# Designing a three-helix minibinder against an SRPBCC-family protein from Mycobacteroides abscessus

The target was an SRPBCC-family protein from Mycobacteroides abscessus, and the sequence used may be a single domain of it. Proteins of this family typically fold around a deep cavity that can hold hydrophobic ligands. Every structure and every verdict on binding below was computed, not measured in a laboratory.

Target sequence: MVTSTVARVPVAAPAGVLWEVLAQHEQMTDWFPARKVRLERAGKPERNGVGAIRAIHTLGPAAREEIIAYEPTRLIAYRLLSGLPFRDYQGQAEAAPHPDGCTLTWTISFTEIIPGSRVIVAAMARRLAKGAAREAERLHSQTAC

Starting binder, 67 residues: MLTEEEREVAKEIFRRAVEKYGPEAEAAFYALEDLAKKANKNVDDPDDYLLLAIIAFFSFIYRKEYS

Modelled complex:
Amino acid sequence: MVTSTVARVPVAAPAGVLWEVLAQHEQMTDWFPARKVRLERAGKPERNGVGAIRAIHTLGPAAREEIIAYEPTRLIAYRLLSGLPFRDYQGQAEAAPHPDGCTLTWTISFTEIIPGSRVIVAAMARRLAKGAAREAERLHSQTAC
Amino acid sequence: MLTEEEREVAKEIFRRAVEKYGPEAEAAFYALEDLAKKANKNVDDPDDYLLLAIIAFFSFIYRKEYS
Repeated sequence: MVTSTVARVPVAAPAGVLWEVLAQHEQMTDWFPARKVRLERAGKPERNGVGAIRAIHTLGPAAREEIIAYEPTRLIAYRLLSGLPFRDYQGQAEAAPHPDGCTLTWTISFTEIIPGSRVIVAAMARRLAKGAAREAERLHSQTAC
Repeated sequence: MLTEEEREVAKEIFRRAVEKYGPEAEAAFYALEDLAKKANKNVDDPDDYLLLAIIAFFSFIYRKEYS
């Protein structure tokens, strides 16, 4: 059964700053507890864009994710290729700008096989969204003069 | 931070795996949690270790189920 989860967090930074956090795959270790992230394949025409494959190393096999949508300042989406036991796994991070910053919406969908895994994936989506938001706010505060 | 519901679901997944696969599953989970504490950075709180460990533990479960 295909299921989805949505995490939505406020970001006290412009969508452009959040975009740099979301789009810089190899720097995910600055805001997410991973050992390293390697760009296994560059996208075209943008190195970090559609067709890029990022290998995210946490504890077990690397989660290999292909970028499938890449709309600067607005949206990045990816699908899982291997490394985690989820079927039809796709994720999307979207920024909605407003005068005081932006709102980050992180959606993950997959076919649930292990009972209860949807709840754990929901916690992961929330951790991803909070981590990216905090990093964007940190970077934004460093550029304020 | 994990919610109480999320913690209970994680406990249930763990308990079910131990019932099915015995003490090997228990040992595997605690090894993953210990490794998460030693190897990973940008950890907000102890729940990040649990989250990483349970996600990695899904691969253990899948390998036991997959033939």

The site combined a helical stretch of the target (Ser117 to Arg134) with nearby loops around Trp31 to Ala34, Thr58 to Pro61, Gly83 to Phe86 and Ile113 to Gly116. Much of it was greasy, but Arg126, Arg127 and Arg134 gave one side a strong positive charge. In the starting model, the binder's Glu6, Asp44 and Asp48 formed salt bridges with those arginines, while Leu51, Leu52, Ile55 and Phe58 on its third helix covered hydrophobic ground. Each mutant below was judged against the current lead, the best design up to that point.

## The loop between helices 2 and 3

The first mutation was Asn42His, in the loop. This mutant was predicted to bind the target less tightly than the current lead, which stayed as it was. The Asn42 side chain had hydrogen-bonded to the backbone of the target's Thr29 and rested on Asp30, while its own backbone bonded to Arg127. His42 kept no steady contact, and the binder's Asp44 also lost its salt bridges to Arg127 and Arg134. The likeliest reading is that the lost polar and charged contacts outweighed anything the ring offered.

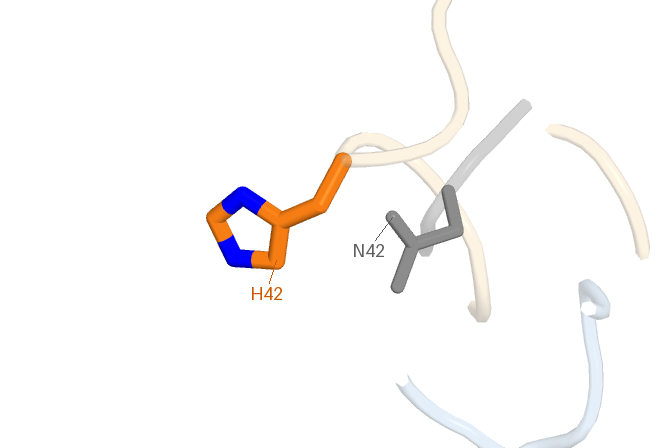
Close-up of Asn42His, old side chain gray and new one orange, with the old binder laid onto the new pose and no target residue near enough to be drawn in blue. Dashes in these pictures mark polar contacts in a single prediction; the discussion ignores those that don't recur across predictions.

Next came Asn40Asp, two residues earlier in the loop. Against the current lead, it was predicted to leave a poorer binder, and it was set aside. The Asn40 side chain had hydrogen-bonded to the backbone of the target's Pro33 and lain against that residue; Asp40 made only slight contact there. Binder residues Ser59 and Tyr62 gained contacts around Gly83 and Leu84, but Ile13, Ala36 and Asn42 each lost one. Replacing a neutral amide with a negative charge probably suited this spot poorly.

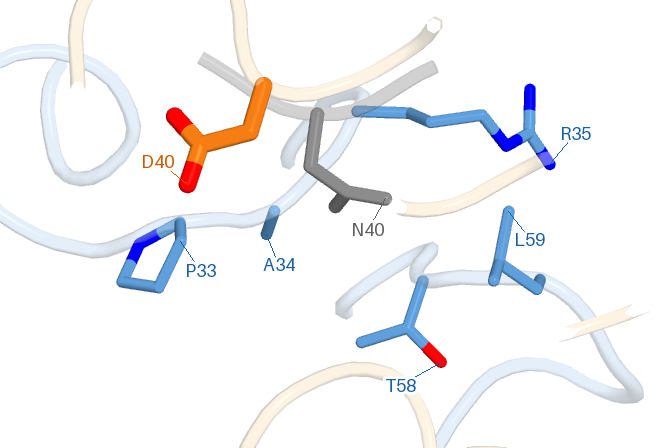
Close-up of Asn40Asp beside the target's Pro33, Ala34, Arg35, Thr58 and Leu59.

## The far half of helix 3

Phe58Gln: a better binder, by prediction, and the new current lead. Phe58 had covered the target's Pro85, Phe86, Ile114, Ser117 and Ile120, whereas Gln58 kept only Ile114. Ile13 picked up Ile120 as Ile55 let go of it. The contacts alone do not explain the gain. One tentative inference is that a flexible polar side chain suited the mixed surface near Ser117 better than a large aromatic one.

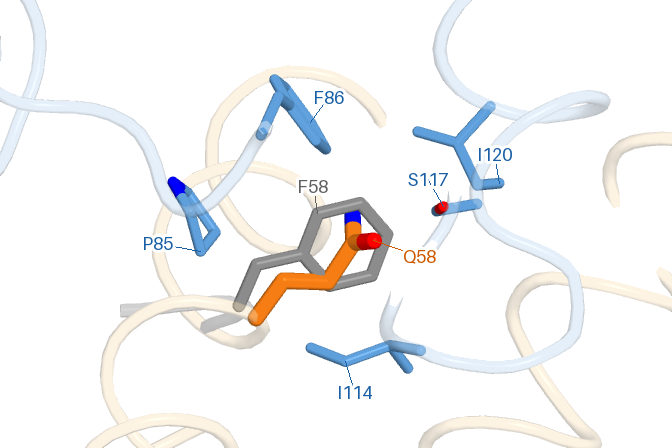
Close-up of Phe58Gln with the target's Pro85, Phe86, Ile114, Ser117 and Ile120.

The same position was then changed again, as Gln58Ala. This mutant was predicted to bind far less tightly than the current lead, so Gln58 was kept. Ala58 touched Pro85 instead of Ile114. Ser59 and Ile55 gained contacts, but Ile13 lost both Gly116 and Ile120, and Leu51 lost Arg127. Alanine is small and has no polar group in its side chain, so it probably could not replace what the glutamine supplied.

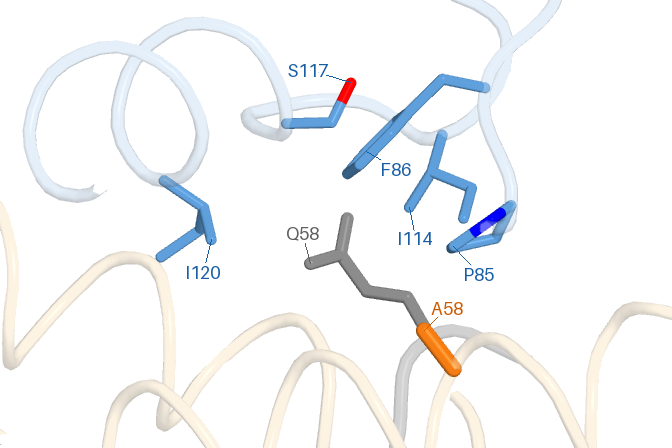
Close-up of Gln58Ala with the target's Pro85, Phe86, Ile114, Ser117 and Ile120.

One residue along the helix, Ser59Val was tried. Against the current lead, it was predicted to leave a better binder, and it was carried forward. Ser59 had only grazed the target's Gly83 and Pro85; Val59 sat firmly against Pro61 and Pro85. A hydrophobic side chain facing two prolines is a plausible source of the gain.

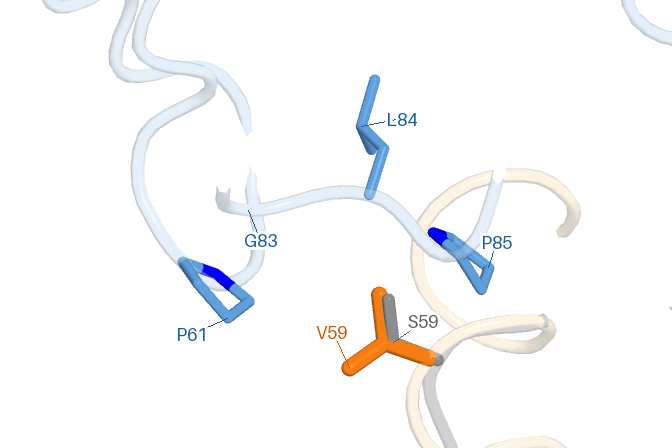
Close-up of Ser59Val with the target's Pro61, Gly83, Leu84 and Pro85.

Gln58Tyr: a far worse binder, by prediction, and the lead did not change. In this lead Gln58 touched Ile114 and hydrogen-bonded to Ser117. Tyr58 reached more of the target, meeting Phe86, Ile114, Ser117 and Ile120, yet Val9 and Ile13 lost Ile120 and Arg16 lost its hydrogen bond to the backbone of Pro115. The bulky ring may have disturbed the neighbouring helix 1 contacts.

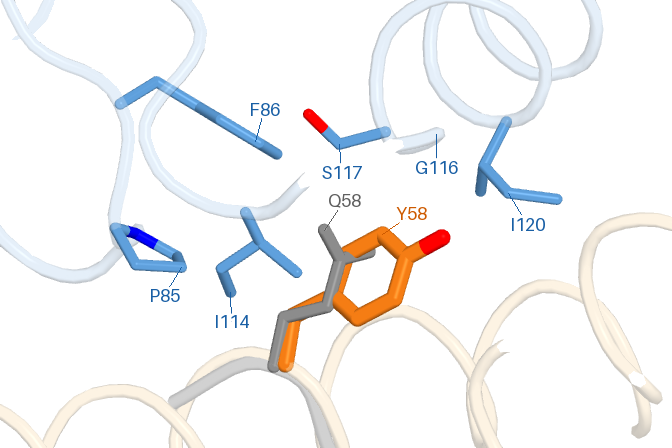
Close-up of Gln58Tyr with the target's Pro85, Phe86, Ile114, Gly116, Ser117 and Ile120.

## Back to the loop, then helix 1

Asn42Val returned to the first position examined. This mutant was predicted to bind about as tightly as the current lead, and was not adopted. Val42 gave up the hydrogen bonds to Thr29 and Arg127 but kept Asp30 and added Trp31, while Asn40 lost its bond to the backbone of Pro33. Hydrophobic contact with Trp31 may have offset the lost polar contacts.

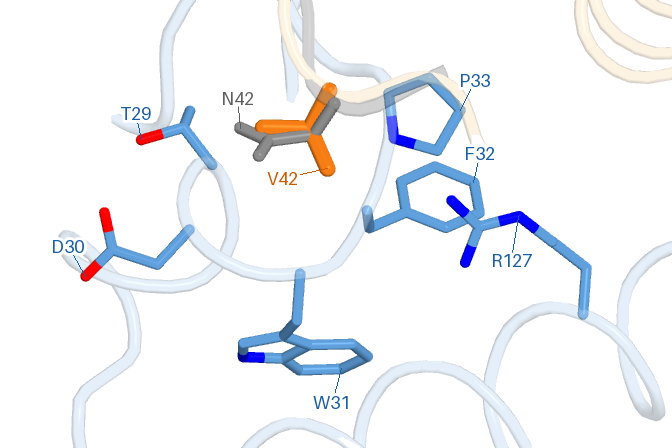
Close-up of Asn42Val with the target's Thr29, Asp30, Trp31, Phe32, Pro33 and Arg127.

In helix 1, Val9Ala trimmed a side chain facing the target's helix. Against the current lead, it was predicted to leave the binder essentially unchanged, and Val9 stayed. Val9 had touched Gly116, Val119 and Ile120; Ala9 kept only Val119. The outer part of the valine side chain therefore seemed to add little.

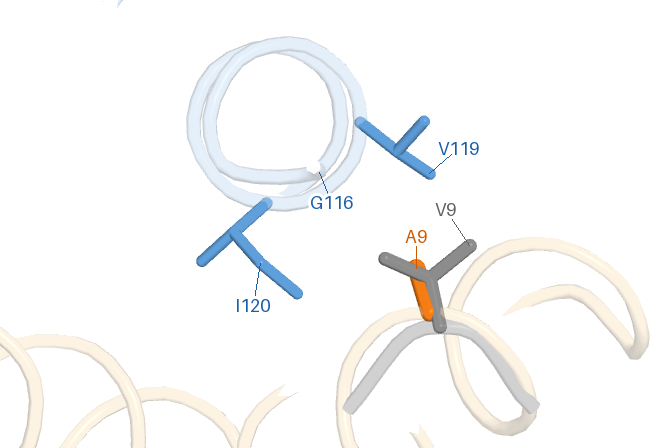
Close-up of Val9Ala with the target's Gly116, Val119 and Ile120.

Asn40Leu: a better binder, by prediction, and the new current lead. Asn40 had hydrogen-bonded to the backbones of Pro33 and Thr58. Leu40 dropped those bonds but spread over Pro33, Ala34, Thr58 and Leu59, and the neighbouring Lys41 gained contact with Thr29 and a backbone-to-backbone hydrogen bond with Ala34. A greasy side chain appears to suit this largely hydrophobic pocket.

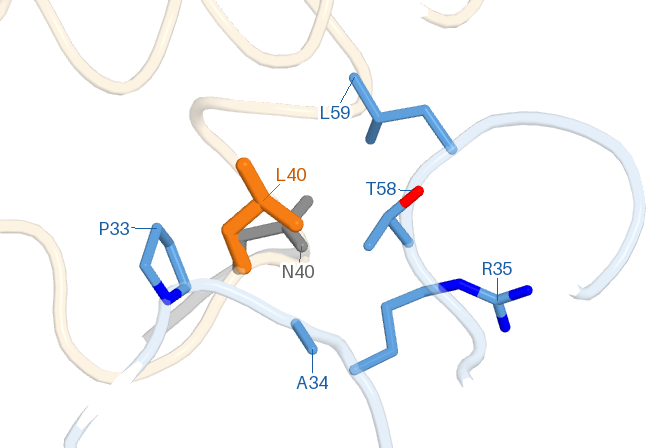
Close-up of Asn40Leu with the target's Pro33, Ala34, Arg35, Thr58 and Leu59.

Glu6Lys, in helix 1, reversed a charge. This mutant was predicted to bind far less tightly than the current lead, and was dropped. Lys6 still lay against Val119 and Ala123, but the salt bridge with Arg126 was gone, as were contacts from Met1, Asn42 and Leu51. Placing a positive charge beside an arginine would be expected to cause repulsion.

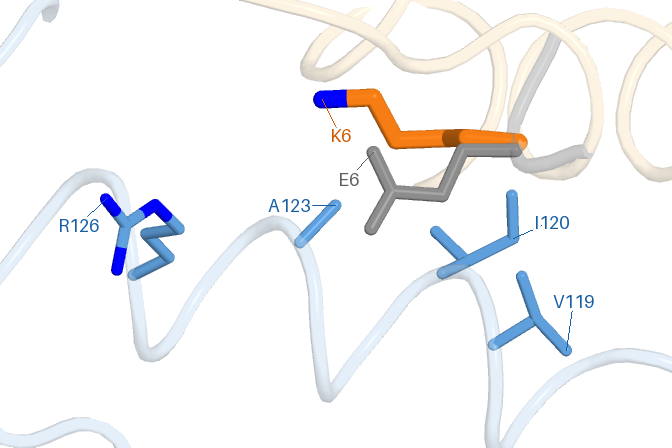
Close-up of Glu6Lys with the target's Val119, Ile120, Ala123 and Arg126.

Next door, Arg7Lys was predicted to leave the binder unchanged against the current lead, which was retained. Neither side chain held a steady contact with the target, and both are positively charged, so little difference would be expected.

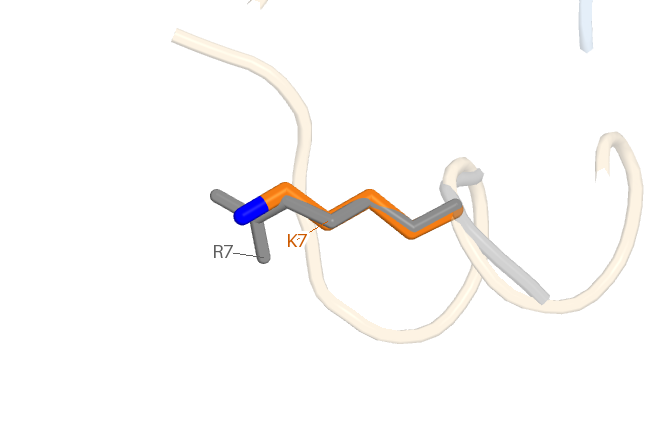
Close-up of Arg7Lys, where no target residue is near enough to be drawn.

## Helix 2, helix 3 and the edges of the site

Ala39Leu, at the end of helix 2: no predicted change in binding, and no change of lead. Both side chains met the target's Arg35. Leu32 and Leu35 lost contact with Leu59, and Lys41 lost Thr29. The extra bulk seemingly brought no net benefit.

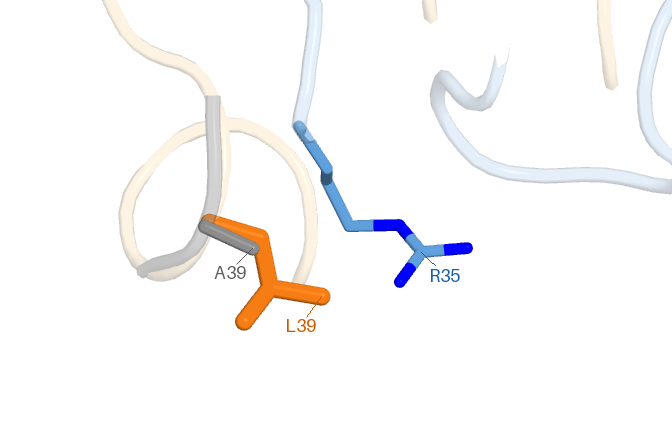
Close-up of Ala39Leu with the target's Arg35.

Tyr62Asp, near the end of helix 3, was predicted to bind about as tightly as the current lead, which remained in place. Tyr62 had touched Pro85 and Ile113; Asp62 kept only Pro85. Val59 lost Pro85, while Asn42 gained a hydrogen bond to the backbone of Trp31. The aromatic ring appears dispensable here.

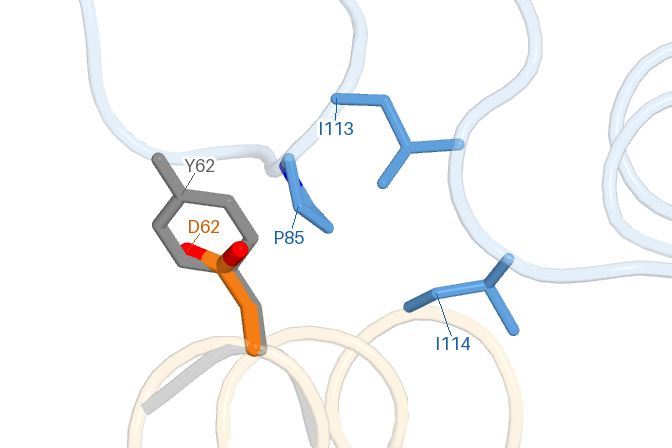
Close-up of Tyr62Asp with the target's Pro85, Ile113 and Ile114.

In the loop, Val43Thr was predicted to leave the binder unchanged against the current lead, so Val43 stayed. Val43 had brushed Pro33, and Thr43 met it more fully. Around it, Lys41 exchanged Thr29 for Arg35, Leu40 lost Thr58, and Asn42 lost a hydrogen bond to the backbone of Asp30. These small shifts may simply have balanced out.

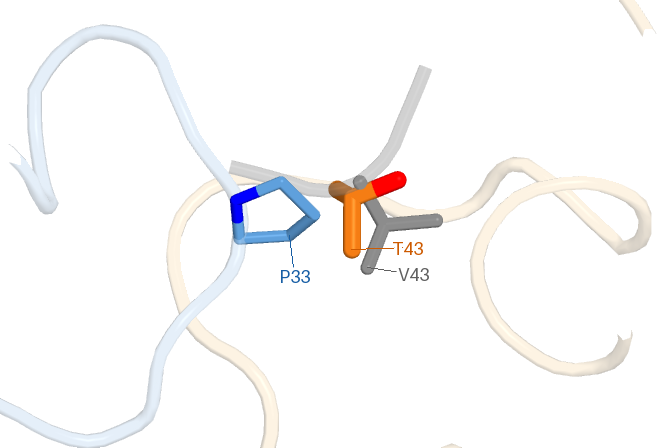
Close-up of Val43Thr with the target's Pro33.

Ala56Leu, on helix 3: a worse binder, by prediction, and not carried forward. Both residues touched the target's Leu59, but with leucine present Leu32 lost Leu59 and Lys41 lost its contacts with Thr29 and Ala34. The larger side chain may have crowded a place that suits a small one.

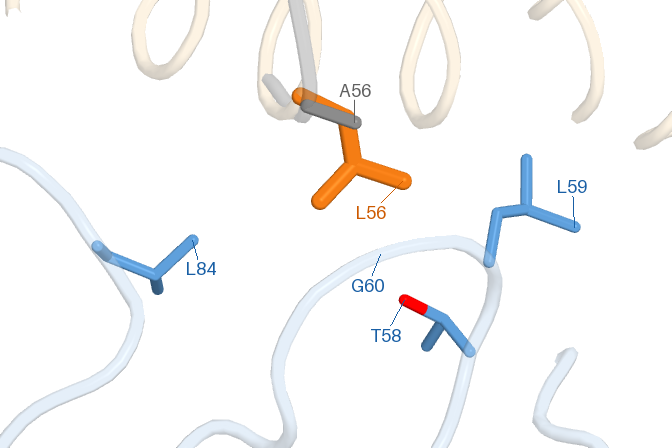
Close-up of Ala56Leu with the target's Thr58, Leu59, Gly60 and Leu84.

Leu35Phe, on helix 2, was predicted to bind about as tightly as the current lead, and the lead was kept. Phe35 held on to Leu59 and added Arg35. Since both side chains are large and hydrophobic, the swap probably preserved what mattered.

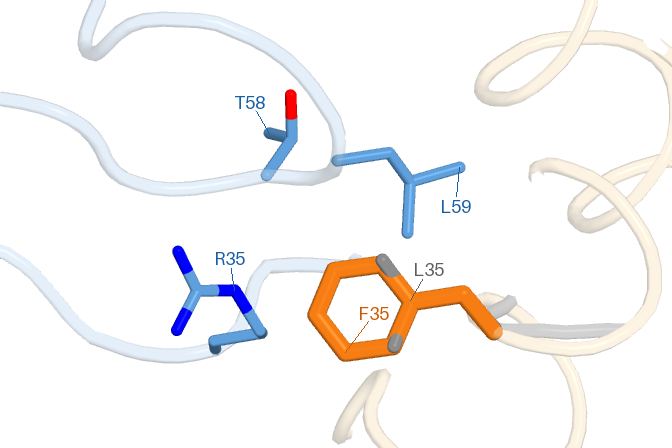
Close-up of Leu35Phe with the target's Arg35, Thr58 and Leu59.

Val9Ala was then repeated, now with Leu40 in the lead. Against that lead, it was again predicted to leave an unchanged binder, and Val9 stayed. Ala9 once more kept only Val119. Gln58 also lost its hydrogen bond to Ser117, and Val59 lost Pro85, with no predicted penalty. That hydrogen bond alone therefore may not account for the preference for glutamine.

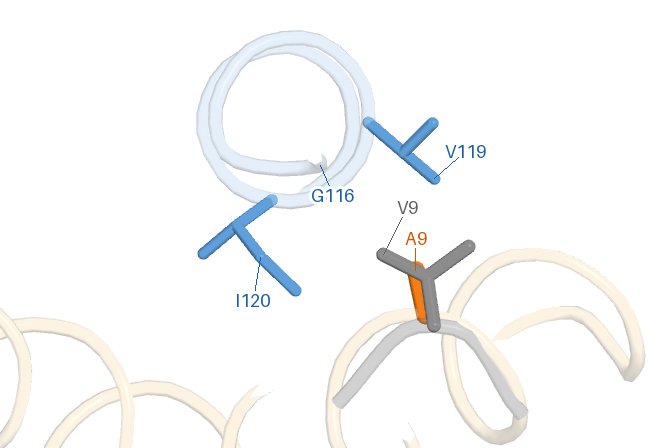
Close-up of Val9Ala in the lead carrying Leu40, with the target's Gly116, Val119 and Ile120.

## The final design

The best design overall was Asn40Leu/Phe58Gln/Ser59Val, predicted to bind far better than the starting binder.

Final sequence: MLTEEEREVAKEIFRRAVEKYGPEAEAAFYALEDLAKKALKNVDDPDDYLLLAIIAFQVFIYRKEYS

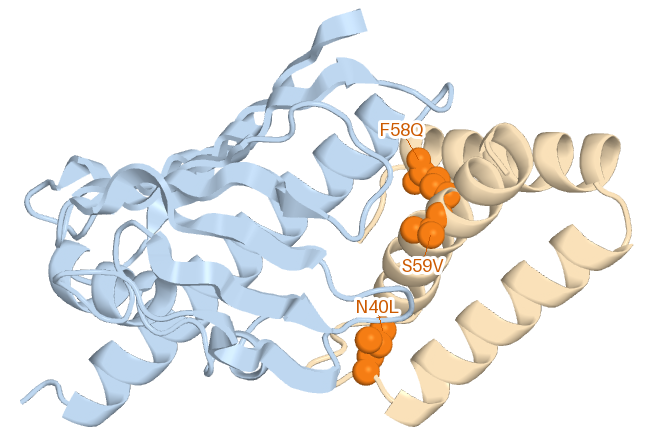
The whole final complex, target pale blue and binder pale orange, with the side chains that differ from the start shown as orange spheres.

## What this target wants from a binder

The predictions favor hydrophobic side chains over the target's loops. Position 40 did best with leucine against Pro33, Ala34, Thr58 and Leu59, and worst with aspartate. Position 59 favored valine against Pro61 and Pro85. Position 35 accepted leucine or phenylalanine over Leu59, but position 56 favored alanine over leucine.

Position 58 favored glutamine over phenylalanine, alanine and tyrosine, although the contacts do not fully say why; more contact there did not mean better predicted binding. Near the arginines, the predictions favor a negative charge at position 6 and warn against a positive one. Asp44 and Asp48 also pair with arginines and look worth keeping, though neither was mutated directly.

Position 42 disfavored histidine but tolerated valine, in different leads, so that comparison is indirect. Positions 7, 9, 39, 43 and 62 gave no predicted gain or loss with the substitutions tried, which leaves them open to changes made for other reasons.